Nanobody mutations against an archaeal DUF4268 domain

The site on this target, a DUF4268 domain-containing protein from a Thorarchaeota archaeon, is a mostly helical surface where aliphatic side chains lie among arginines, acidic residues and a glutamine. The chemical problem is to cover the nonpolar parts while leaving the polar groups either a partner or access to water. The structures and binding effects described here, however reasonable they look, are computed predictions and have not been measured.

Target sequence, possibly one domain of the protein: MLCYLRWIRDTFEELDIEVNSDNERSIDRRVHALCRVDYENCSEAWNKLRELRAKNEEMFKTDLAQVLSSYT

Starting nanobody: QVQLVESGGGLVQAGGSLRLSCAASGFTSSIGAIHWYRQAPGKEREWVAAIFLRSGSTHYADSVKGRFTISRDNAKNTVYLQMNSLKPEDTAVYYCNVKDFSDDPDFYEYWGQGTQVTVSS

In silico complex, binder last:
């Protein structure tokens, strides 16, 4: 389960990314990879996502769009 | 293997323009975007712009919006950064960057060697 899903939902909607039971795990793996965090460490991935967004929100959205482009 | 080579840097006066090039070779159609970053001495590396290769959509950091334009040459694997209305704070080494996503849960990141841009007041 994506612990950050509620926090990131507006961004995912902006990027036209739909999370469902078929793609949830693969989306989560790509998000962990973007964060450089070992898989199944969701709280650390979420901390990194917050850090990335705070540094530069446009870069954050661009990186998310790139890593999740196959789910749009 | 992916290689990235930046060129077009130099010395220019404030208010001037430069055009940077990023020549990419060895990448596959799975590379979705090419990014520009910059790093001034003693500062953290800063994202500047990106272009998505399939859609052509472009994205910019707030600090460069309206002054910089990223584009690509459809006939070549070359991405450009047109930098107008340059300011001394734009002085940095500019790098292009590619994140290569395969079916692997991780990804490879490639950087060029950089090109120096110096904007004198």
């Amino acid at each position: 389960m994506l612990c950050y899903l509620r926090w990131i939902r507006d961004t995912f909607e902006e990027l036209d990314i739909e999370v469902n039971s078929d793609n949830e795990r693969s989306i989560d793996r790509r998000v962990h990879a973007l964060c450089r965090v070992d898989y199944e460490n969701c709280s650390e991935a979420w901390n990194k996502l917050r850090e990335l967004r705070a540094k530069n929100e446009e870069m954050f959205k661009t990186d998310l769009a790139q890593v999740l482009s196959s789910y749009t | 293997q992916v290689q990235l080579v930046e060129s077009g840097g130099g010395l220019v006066q404030a208010g001037g323009s430069l055009r940077l090039s990023c020549a990419a070779s060895g990448f596959t159609s799975s590379i979705g975007a090419i990014h520009w970053y910059r790093q001034a001495p003693g500062k953290e590396r800063e994202w500047v712009a990106a272009i998505f290769l399939r859609s052509g959509s472009t994205h910019y950091a707030d600090s460069v919006k309206g002054r910089f334009t990223i584009s690509r040459d459809n006939a070549k694997n070359t991405v450009y950064l047109q930098m107008n209305s340059l300011k001394p704070e734009d002085t940095a080494v500019y790098y292009c960057n590619v994140k290569d996503f395969s079916d692997d849960p991780d990804f490879y990141e490639y950087w060029g060697q950089g090109t120096q841009v110096t904007v004198s007041s």

Residues are numbered sequentially along each chain, without an antibody scheme. In the starting model, the binder's Ala33, His35, Phe52, Lys99 and Phe101 surround target Gln66. Binder Trp47 and His59 rest on the same helix around target Thr62, and binder Phe107 covers target Ala33, Leu34 and Arg36. Salt bridges join binder Glu44, Lys99 and Glu109 to target Lys55, Asp63 and Arg36, respectively. Each mutant is made from and compared with the baseline, the best design up to that point.

Mutant 1. I31N, in CDR1, ranks worse than the starting design, which remains the baseline. Binder Ile31 has no consistent contact with the target, and the version with a polar asparagine cannot be placed reliably, so the contacts do not explain the drop.

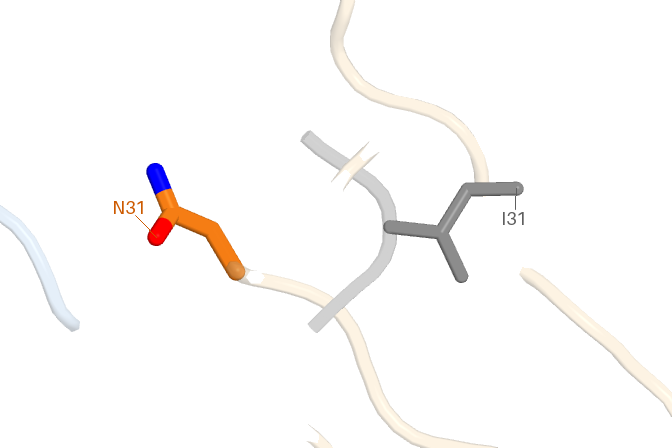
I31N laid onto the earlier pose, with the old side chain gray and the new one orange; target residues, blue in the close-ups, are too distant to appear here. In every panel, a dashed line is a polar contact in that particular model; some don't hold up in repeat predictions, and the text doesn't count them.

Mutant 2. With F107W, in CDR3, computed binding goes up, and this mutant becomes the baseline. Tryptophan keeps the phenylalanine's packing against target Ala33, Leu34 and Arg36. It adds a hydrogen bond to the backbone of target Ala33, and its own backbone bonds to Arg36. The indole offers a broad face and an NH donor, which probably suit this helix end. Elsewhere, binder Lys99 and Phe101 gain packing against target Asp63 and Leu34, respectively, while binder Glu109 loses its salt bridge to Arg36.

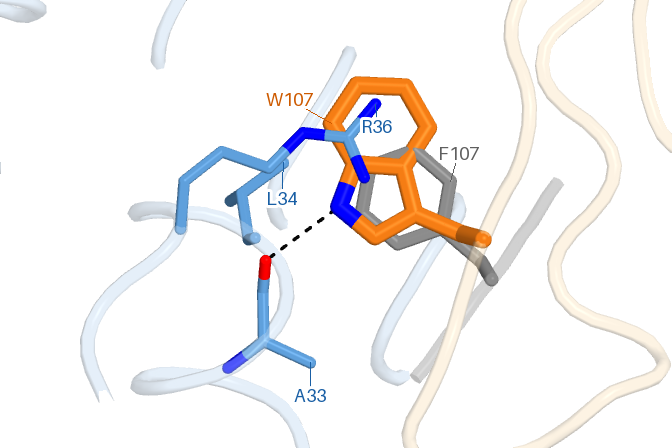
F107W with target Ala33, Leu34 and Arg36.

Mutant 3. Combining I31N in CDR1 with F101L and W107Y in CDR3 is predicted to diminish binding greatly. In the baseline, binder Phe101 lies against target Leu34, Gln66 and Val67, next to the patch under binder Trp107. Shrinking both aromatic side chains might loosen this cover, but the mutant has no dependable pose and the three effects cannot be separated.

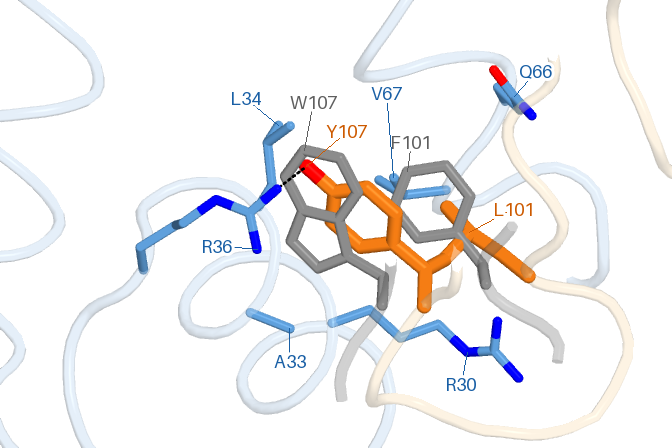
W107Y and F101L with target Arg30, Ala33, Leu34, Arg36, Gln66 and Val67.

Mutant 4. I31N alone, now on the Trp107 baseline, is expected to hurt binding. Where isoleucine has no stable partner, asparagine forms hydrogen bonds to target Ser69 and the backbone of target Gln66. Meanwhile, binder His35 loses its bond to Gln66. In this setting the new bonds may not repay the cost of taking water away from an amide and rearranging its neighbors.

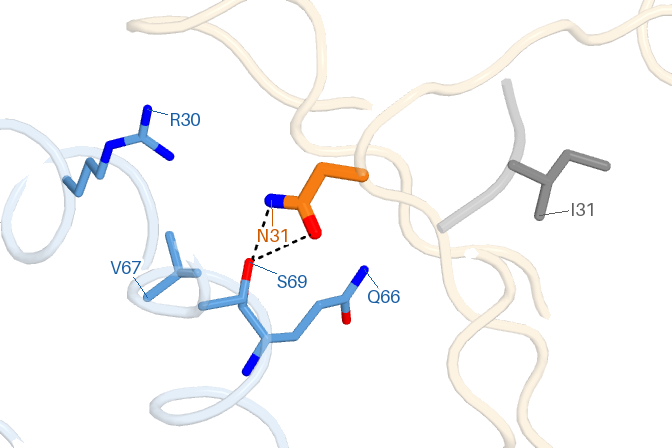
I31N, with the old binder laid onto the new pose, near target Arg30, Gln66, Val67 and Ser69.

Mutant 5. G32I puts a branched side chain into CDR1, and computed binding goes down. Isoleucine packs against target Gln66, which glycine only grazes, and binder Pro105 reaches target Arg29. However, binder Lys99 loses its packing against target Asp63 and its backbone hydrogen bond to Gln66, and binder Phe101 leaves target Leu34. The gain in CDR1 seems here to come at the expense of the CDR3 fit.

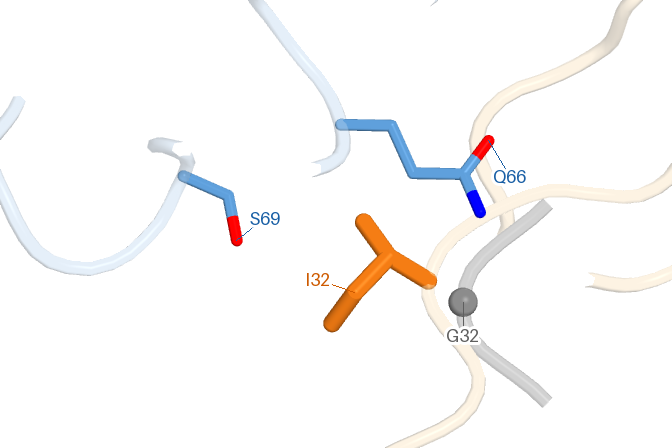
G32I with target Gln66 and Ser69.

Mutant 6. I31N together with the CDR3 mutations D106T and W107Y ranks far worse. Of the binder residues replaced, only Trp107 holds the target consistently, at Ala33, Leu34 and Arg36. Tyrosine keeps an aromatic ring but lacks the indole NH, and threonine removes a negative charge next to it. The modelled complex is too uncertain to show which change matters.

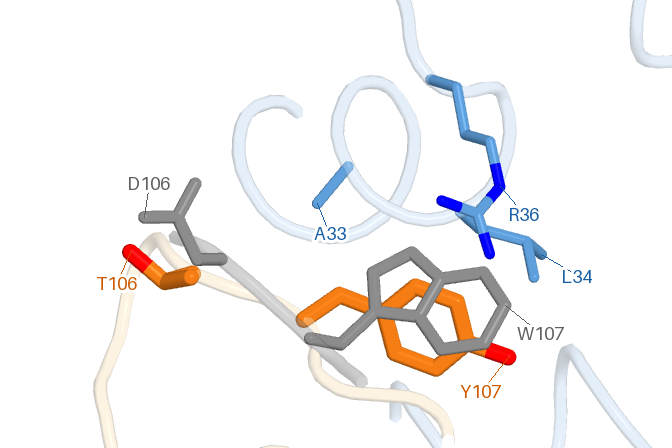
W107Y and D106T with target Ala33, Leu34 and Arg36.

Mutant 7. K99L, P105D and W107F, all in CDR3, send computed binding sharply down. Leucine cannot form the salt bridge that binder Lys99 makes with target Asp63. Aspartate replaces a loop-stiffening proline that brushes target Ala33, and phenylalanine undoes the mutation of mutant 2. Any of these could contribute, and no clear binding geometry emerges to distinguish them.

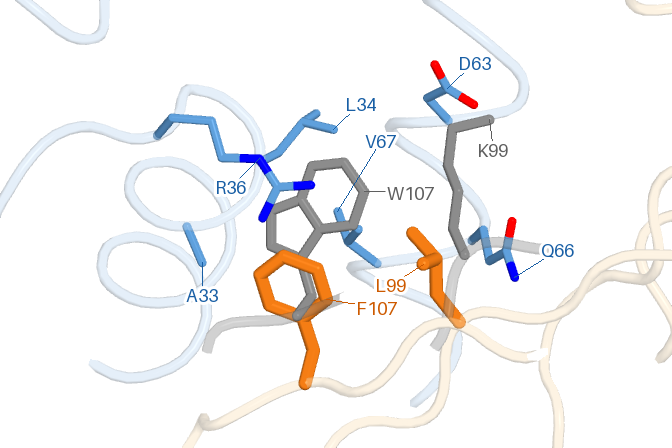
W107F and K99L with target Ala33, Leu34, Arg36, Asp63, Gln66 and Val67.

Mutant 8. F101L on its own is expected to hurt binding badly. Binder Phe101 spans target Leu34, Gln66 and Val67, whereas the leucine mutant finds no convincing placement. Leucine is also hydrophobic, so the size or flat shape of the ring is probably what counts. This mutation could be enough to account for mutant 3.

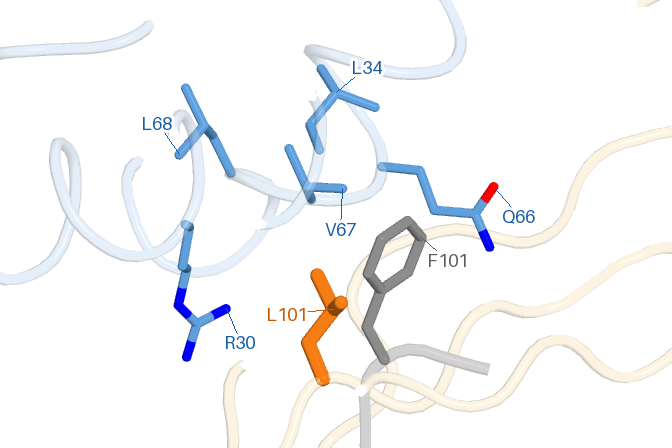
F101L with target Arg30, Leu34, Gln66, Val67 and Leu68.

Mutant 9. F101S, at the same CDR3 position, ranks far worse than the baseline. The mutant's contacts cannot be assigned reliably, but a small, polar serine has little surface to offer target Leu34 and Val67. As with leucine, loss of the phenyl ring is the likely cause.

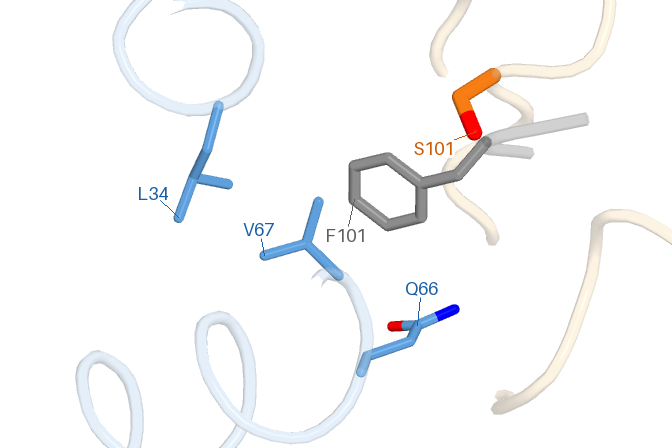
F101S laid onto the earlier pose, with target Leu34, Gln66 and Val67.

Mutant 10. G32A adds a methyl group to CDR1 and is predicted to diminish binding greatly. Alanine, like glycine, only skims target Gln66, and binder His59 even gains a hydrogen bond to target Glu58. These contacts do not explain the loss. Simple crowding is also a poor explanation, since the larger isoleucine of mutant 5 costs less.

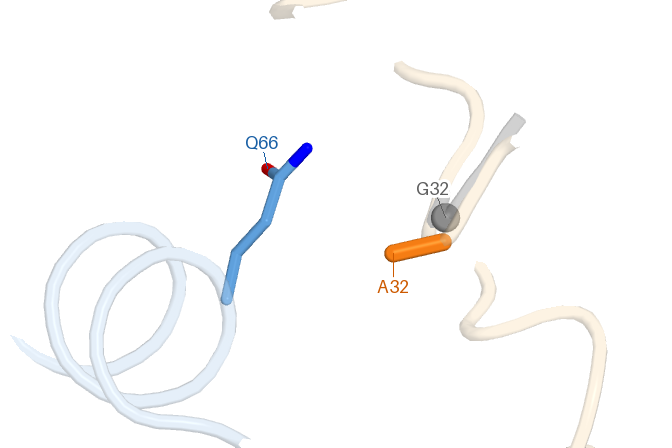
G32A with target Gln66.

Mutant 11. When F52D in CDR2 joins F101Q and W107L in CDR3, computed binding goes far down. Three aromatic rings leave the interface, including that of binder Phe52, which covers target Thr62, Ala65 and Gln66. Aspartate and glutamine are costly to bury, and leucine has no side-chain hydrogen-bond donor. Lost packing is a reasonable guess, although the pose is unresolved and no single mutation can be blamed.

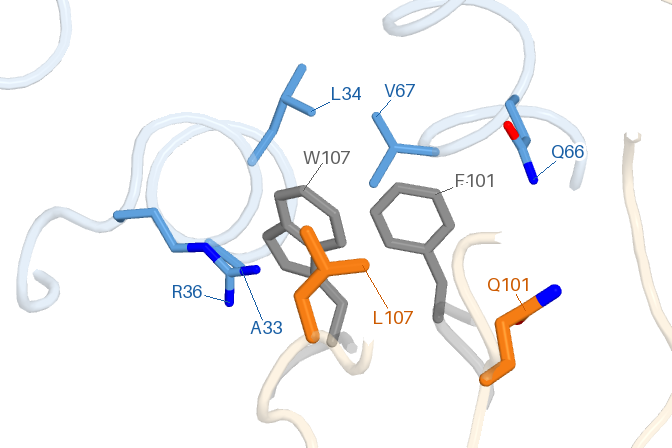
F101Q and W107L laid onto the earlier pose, with target Ala33, Leu34, Arg36, Gln66 and Val67.

Mutant 12. D100E lengthens an acidic CDR3 side chain by one methylene and ranks far worse. Binder Asp100 has no lasting target contact and the mutant has no trustworthy pose, so the interface gives no explanation. The shorter aspartate may help shape the loop between binder Lys99 and Phe101.

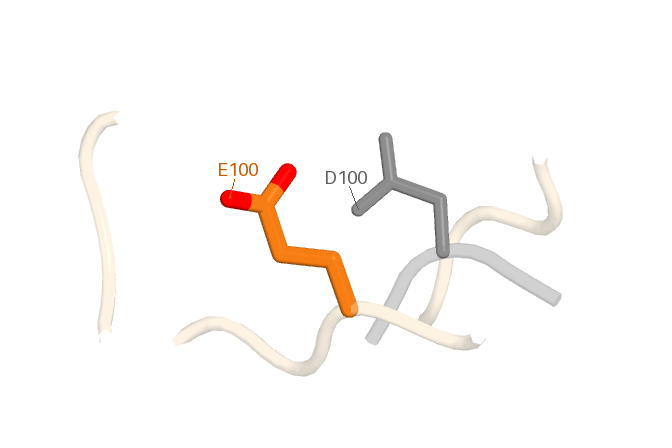
D100E, with no target residue near enough to be drawn.

Mutant 13. K99L alone is predicted to diminish binding severely. Binder Lys99 both packs against target Asp63 and pairs with its charge, while its backbone bonds to target Gln66. With leucine, the model cannot settle on a complex. A shorter, branched hydrocarbon is probably a poor neighbor for that carboxylate, and this mutation could suffice to explain mutant 7.

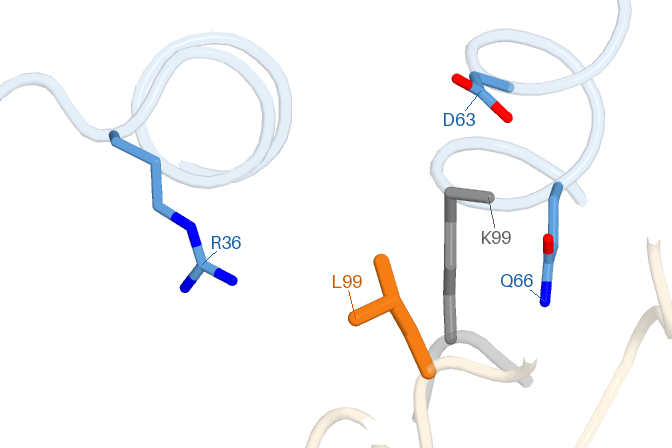
K99L laid onto the earlier pose, with target Arg36, Asp63 and Gln66.

Mutant 14. H35K in CDR1, with F101W and W107V in CDR3, is expected to hurt binding greatly. A flexible cation replaces the histidine that bonds to target Gln66. The ring against target Leu34 and Val67 grows, while the one over target Ala33 and Arg36 gives way to a small valine. Shifting bulk this way may spoil the fit, but the new contacts are uncertain and the mutations are not tested separately.

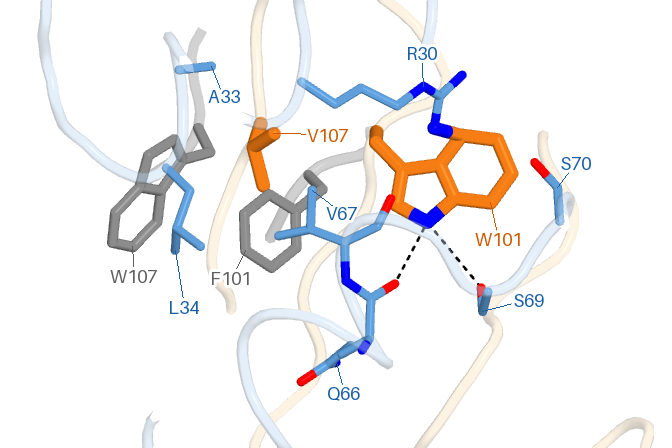
F101W and W107V with target Arg30, Ala33, Leu34, Gln66, Val67, Ser69 and Ser70.

Mutant 15. With F52Q and H59Q in CDR2 and D104E in CDR3, computed binding goes down steeply. Binder Gln52 makes a hydrogen bond to the backbone of target Thr62 but gives up the phenylalanine's packing across Thr62, Ala65 and Gln66. Binder Gln59 rests on Thr62 as histidine does, and binder Glu104 loses the aspartate's faint contact with target Arg30. Trading nonpolar cover for a polar bond at position 52 is a plausible cause, though it is not isolated.

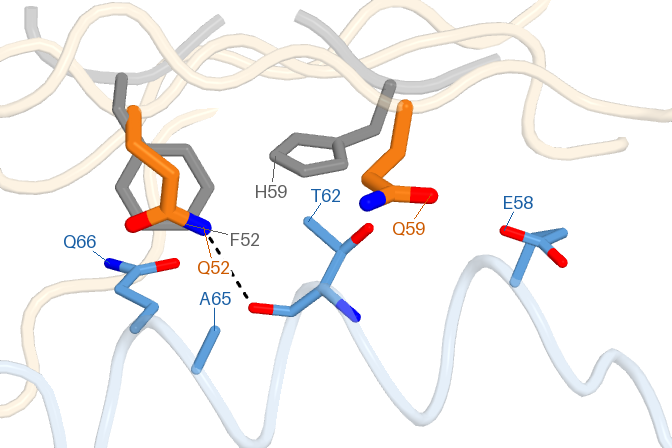
F52Q and H59Q with target Glu58, Thr62, Ala65 and Gln66.

Mutant 16. I31N and G32I in CDR1, with W107Y in CDR3, are predicted to boost binding greatly, and all three enter the baseline. Binder Asn31 now forms hydrogen bonds with target Gln66 that involve the backbone and side chain of each, while binder Ile32 only grazes Gln66. Binder Tyr107 loses the tryptophan's bond to target Ala33, but keeps its packing and its backbone bond to Arg36, and also reaches target Val67. Binder Phe101 exchanges target Leu34 for Arg30. The gain comes although binder His35 loses its bond to Gln66, binder Lys99 loses its salt bridge, and binder Asp62 approaches the like charge of target Glu58. Because I31N and G32I each rank worse alone, the mutations appear to depend on one another, perhaps with Ile32 shaping the loop that presents Asn31. W107Y is not tested alone, so the credit belongs to the combination.

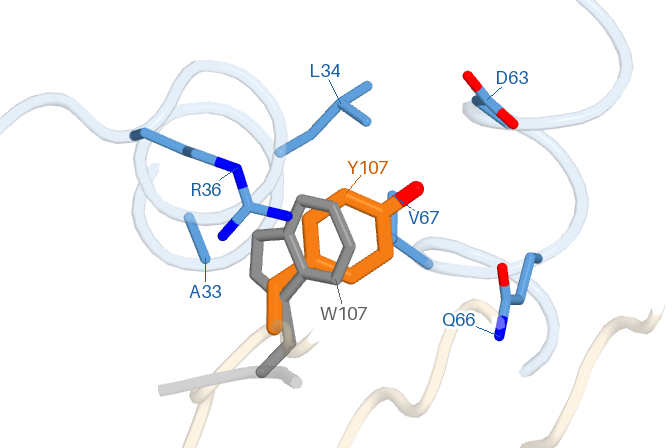
W107Y with target Ala33, Leu34, Arg36, Asp63, Gln66 and Val67.

Mutant 17. F52L, in CDR2, leaves computed binding about level, and the baseline keeps Phe52. Leucine still covers target Ala65 and Gln66 but no longer packs against Thr62. Binder Arg54 gains a hydrogen bond to target Ser69 and binder Pro105 settles against target Ala33, while binder Lys99 loses its packing against target Asp63. These changes may offset each other, suggesting that a nonpolar side chain here need not be aromatic.

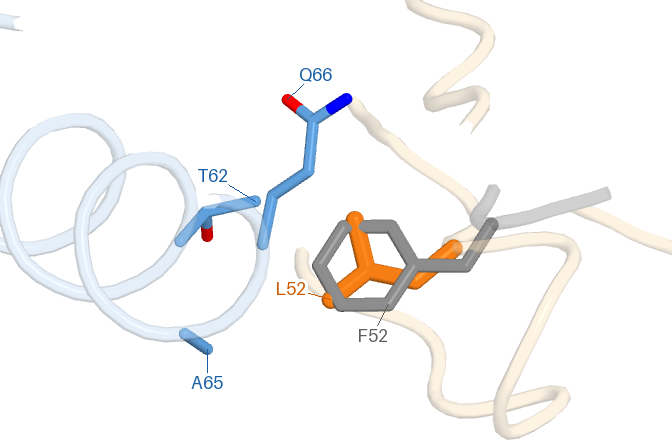
F52L with target Thr62, Ala65 and Gln66.

Mutant 18. H35L, H59Q and E109W, one in each CDR, together rank far worse. In the baseline, binder His35 lightly contacts target Thr62 and Asp63, binder His59 rests on Thr62, and binder Glu109 just reaches target Arg36. The mutant cannot be positioned with any certainty. Hydrophobic replacements may be ill suited beside these charged target residues, but the modest contacts at stake do not readily explain so large a drop.

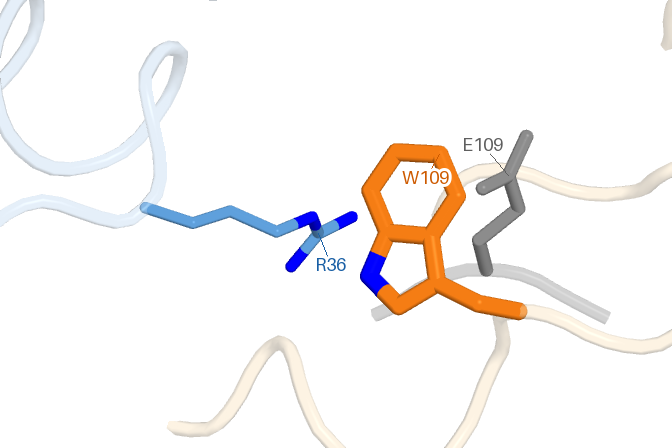
E109W laid onto the earlier pose, with target Arg36.

The best design overall is mutant 16. It differs from the start by I31N, G32I and F107Y, ranks far better than the start, and has a confidently predicted interface.

Final nanobody: QVQLVESGGGLVQAGGSLRLSCAASGFTSSNIAIHWYRQAPGKEREWVAAIFLRSGSTHYADSVKGRFTISRDNAKNTVYLQMNSLKPEDTAVYYCNVKDFSDDPDYYEYWGQGTQVTVSS

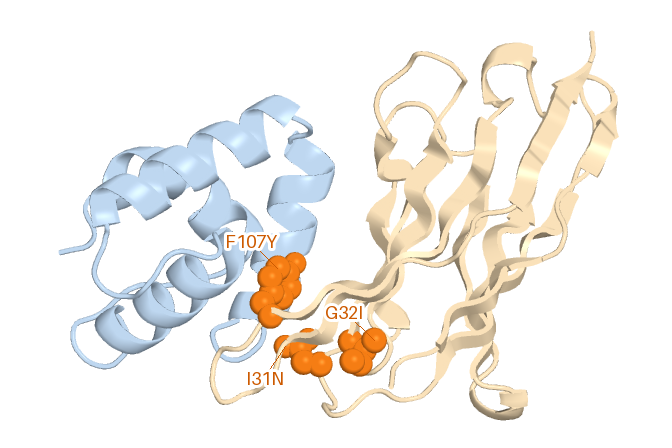
The whole final complex, with the target pale blue, the binder pale orange and the side chains that differ from the start as orange spheres.

The predictions favor a binder that surrounds target Gln66 with hydrogen bonds and packing, and lays aromatic rings over the neighboring patch of target Ala33, Leu34, Arg36 and Val67. In CDR3, that means phenylalanine at position 101 and an aromatic with a polar group at 107: tryptophan with the original CDR1, or tyrosine in the best combination. They also favor Lys99 beside target Asp63, although the salt bridge itself is dispensable in the best design. In CDR1, Asn31 and Ile32 are favored only as a set with Tyr107. Binder position 52 suits a sizeable nonpolar side chain, either phenylalanine or leucine. Binder Tyr37, Trp47 and His59 complete the modelled interface over target Glu58, Met59 and Thr62, though no mutant isolates their roles.

The predictions disfavor smaller side chains at binder position 101, leucine at 99, and lone mutations at 31 or 32. Polar replacements at 52 and aliphatic ones at 107 also fare poorly, but are seen only in combinations. Even conservative mutations with little or no target contact, such as G32A and D100E, can be expected to cost a great deal of binding at this site.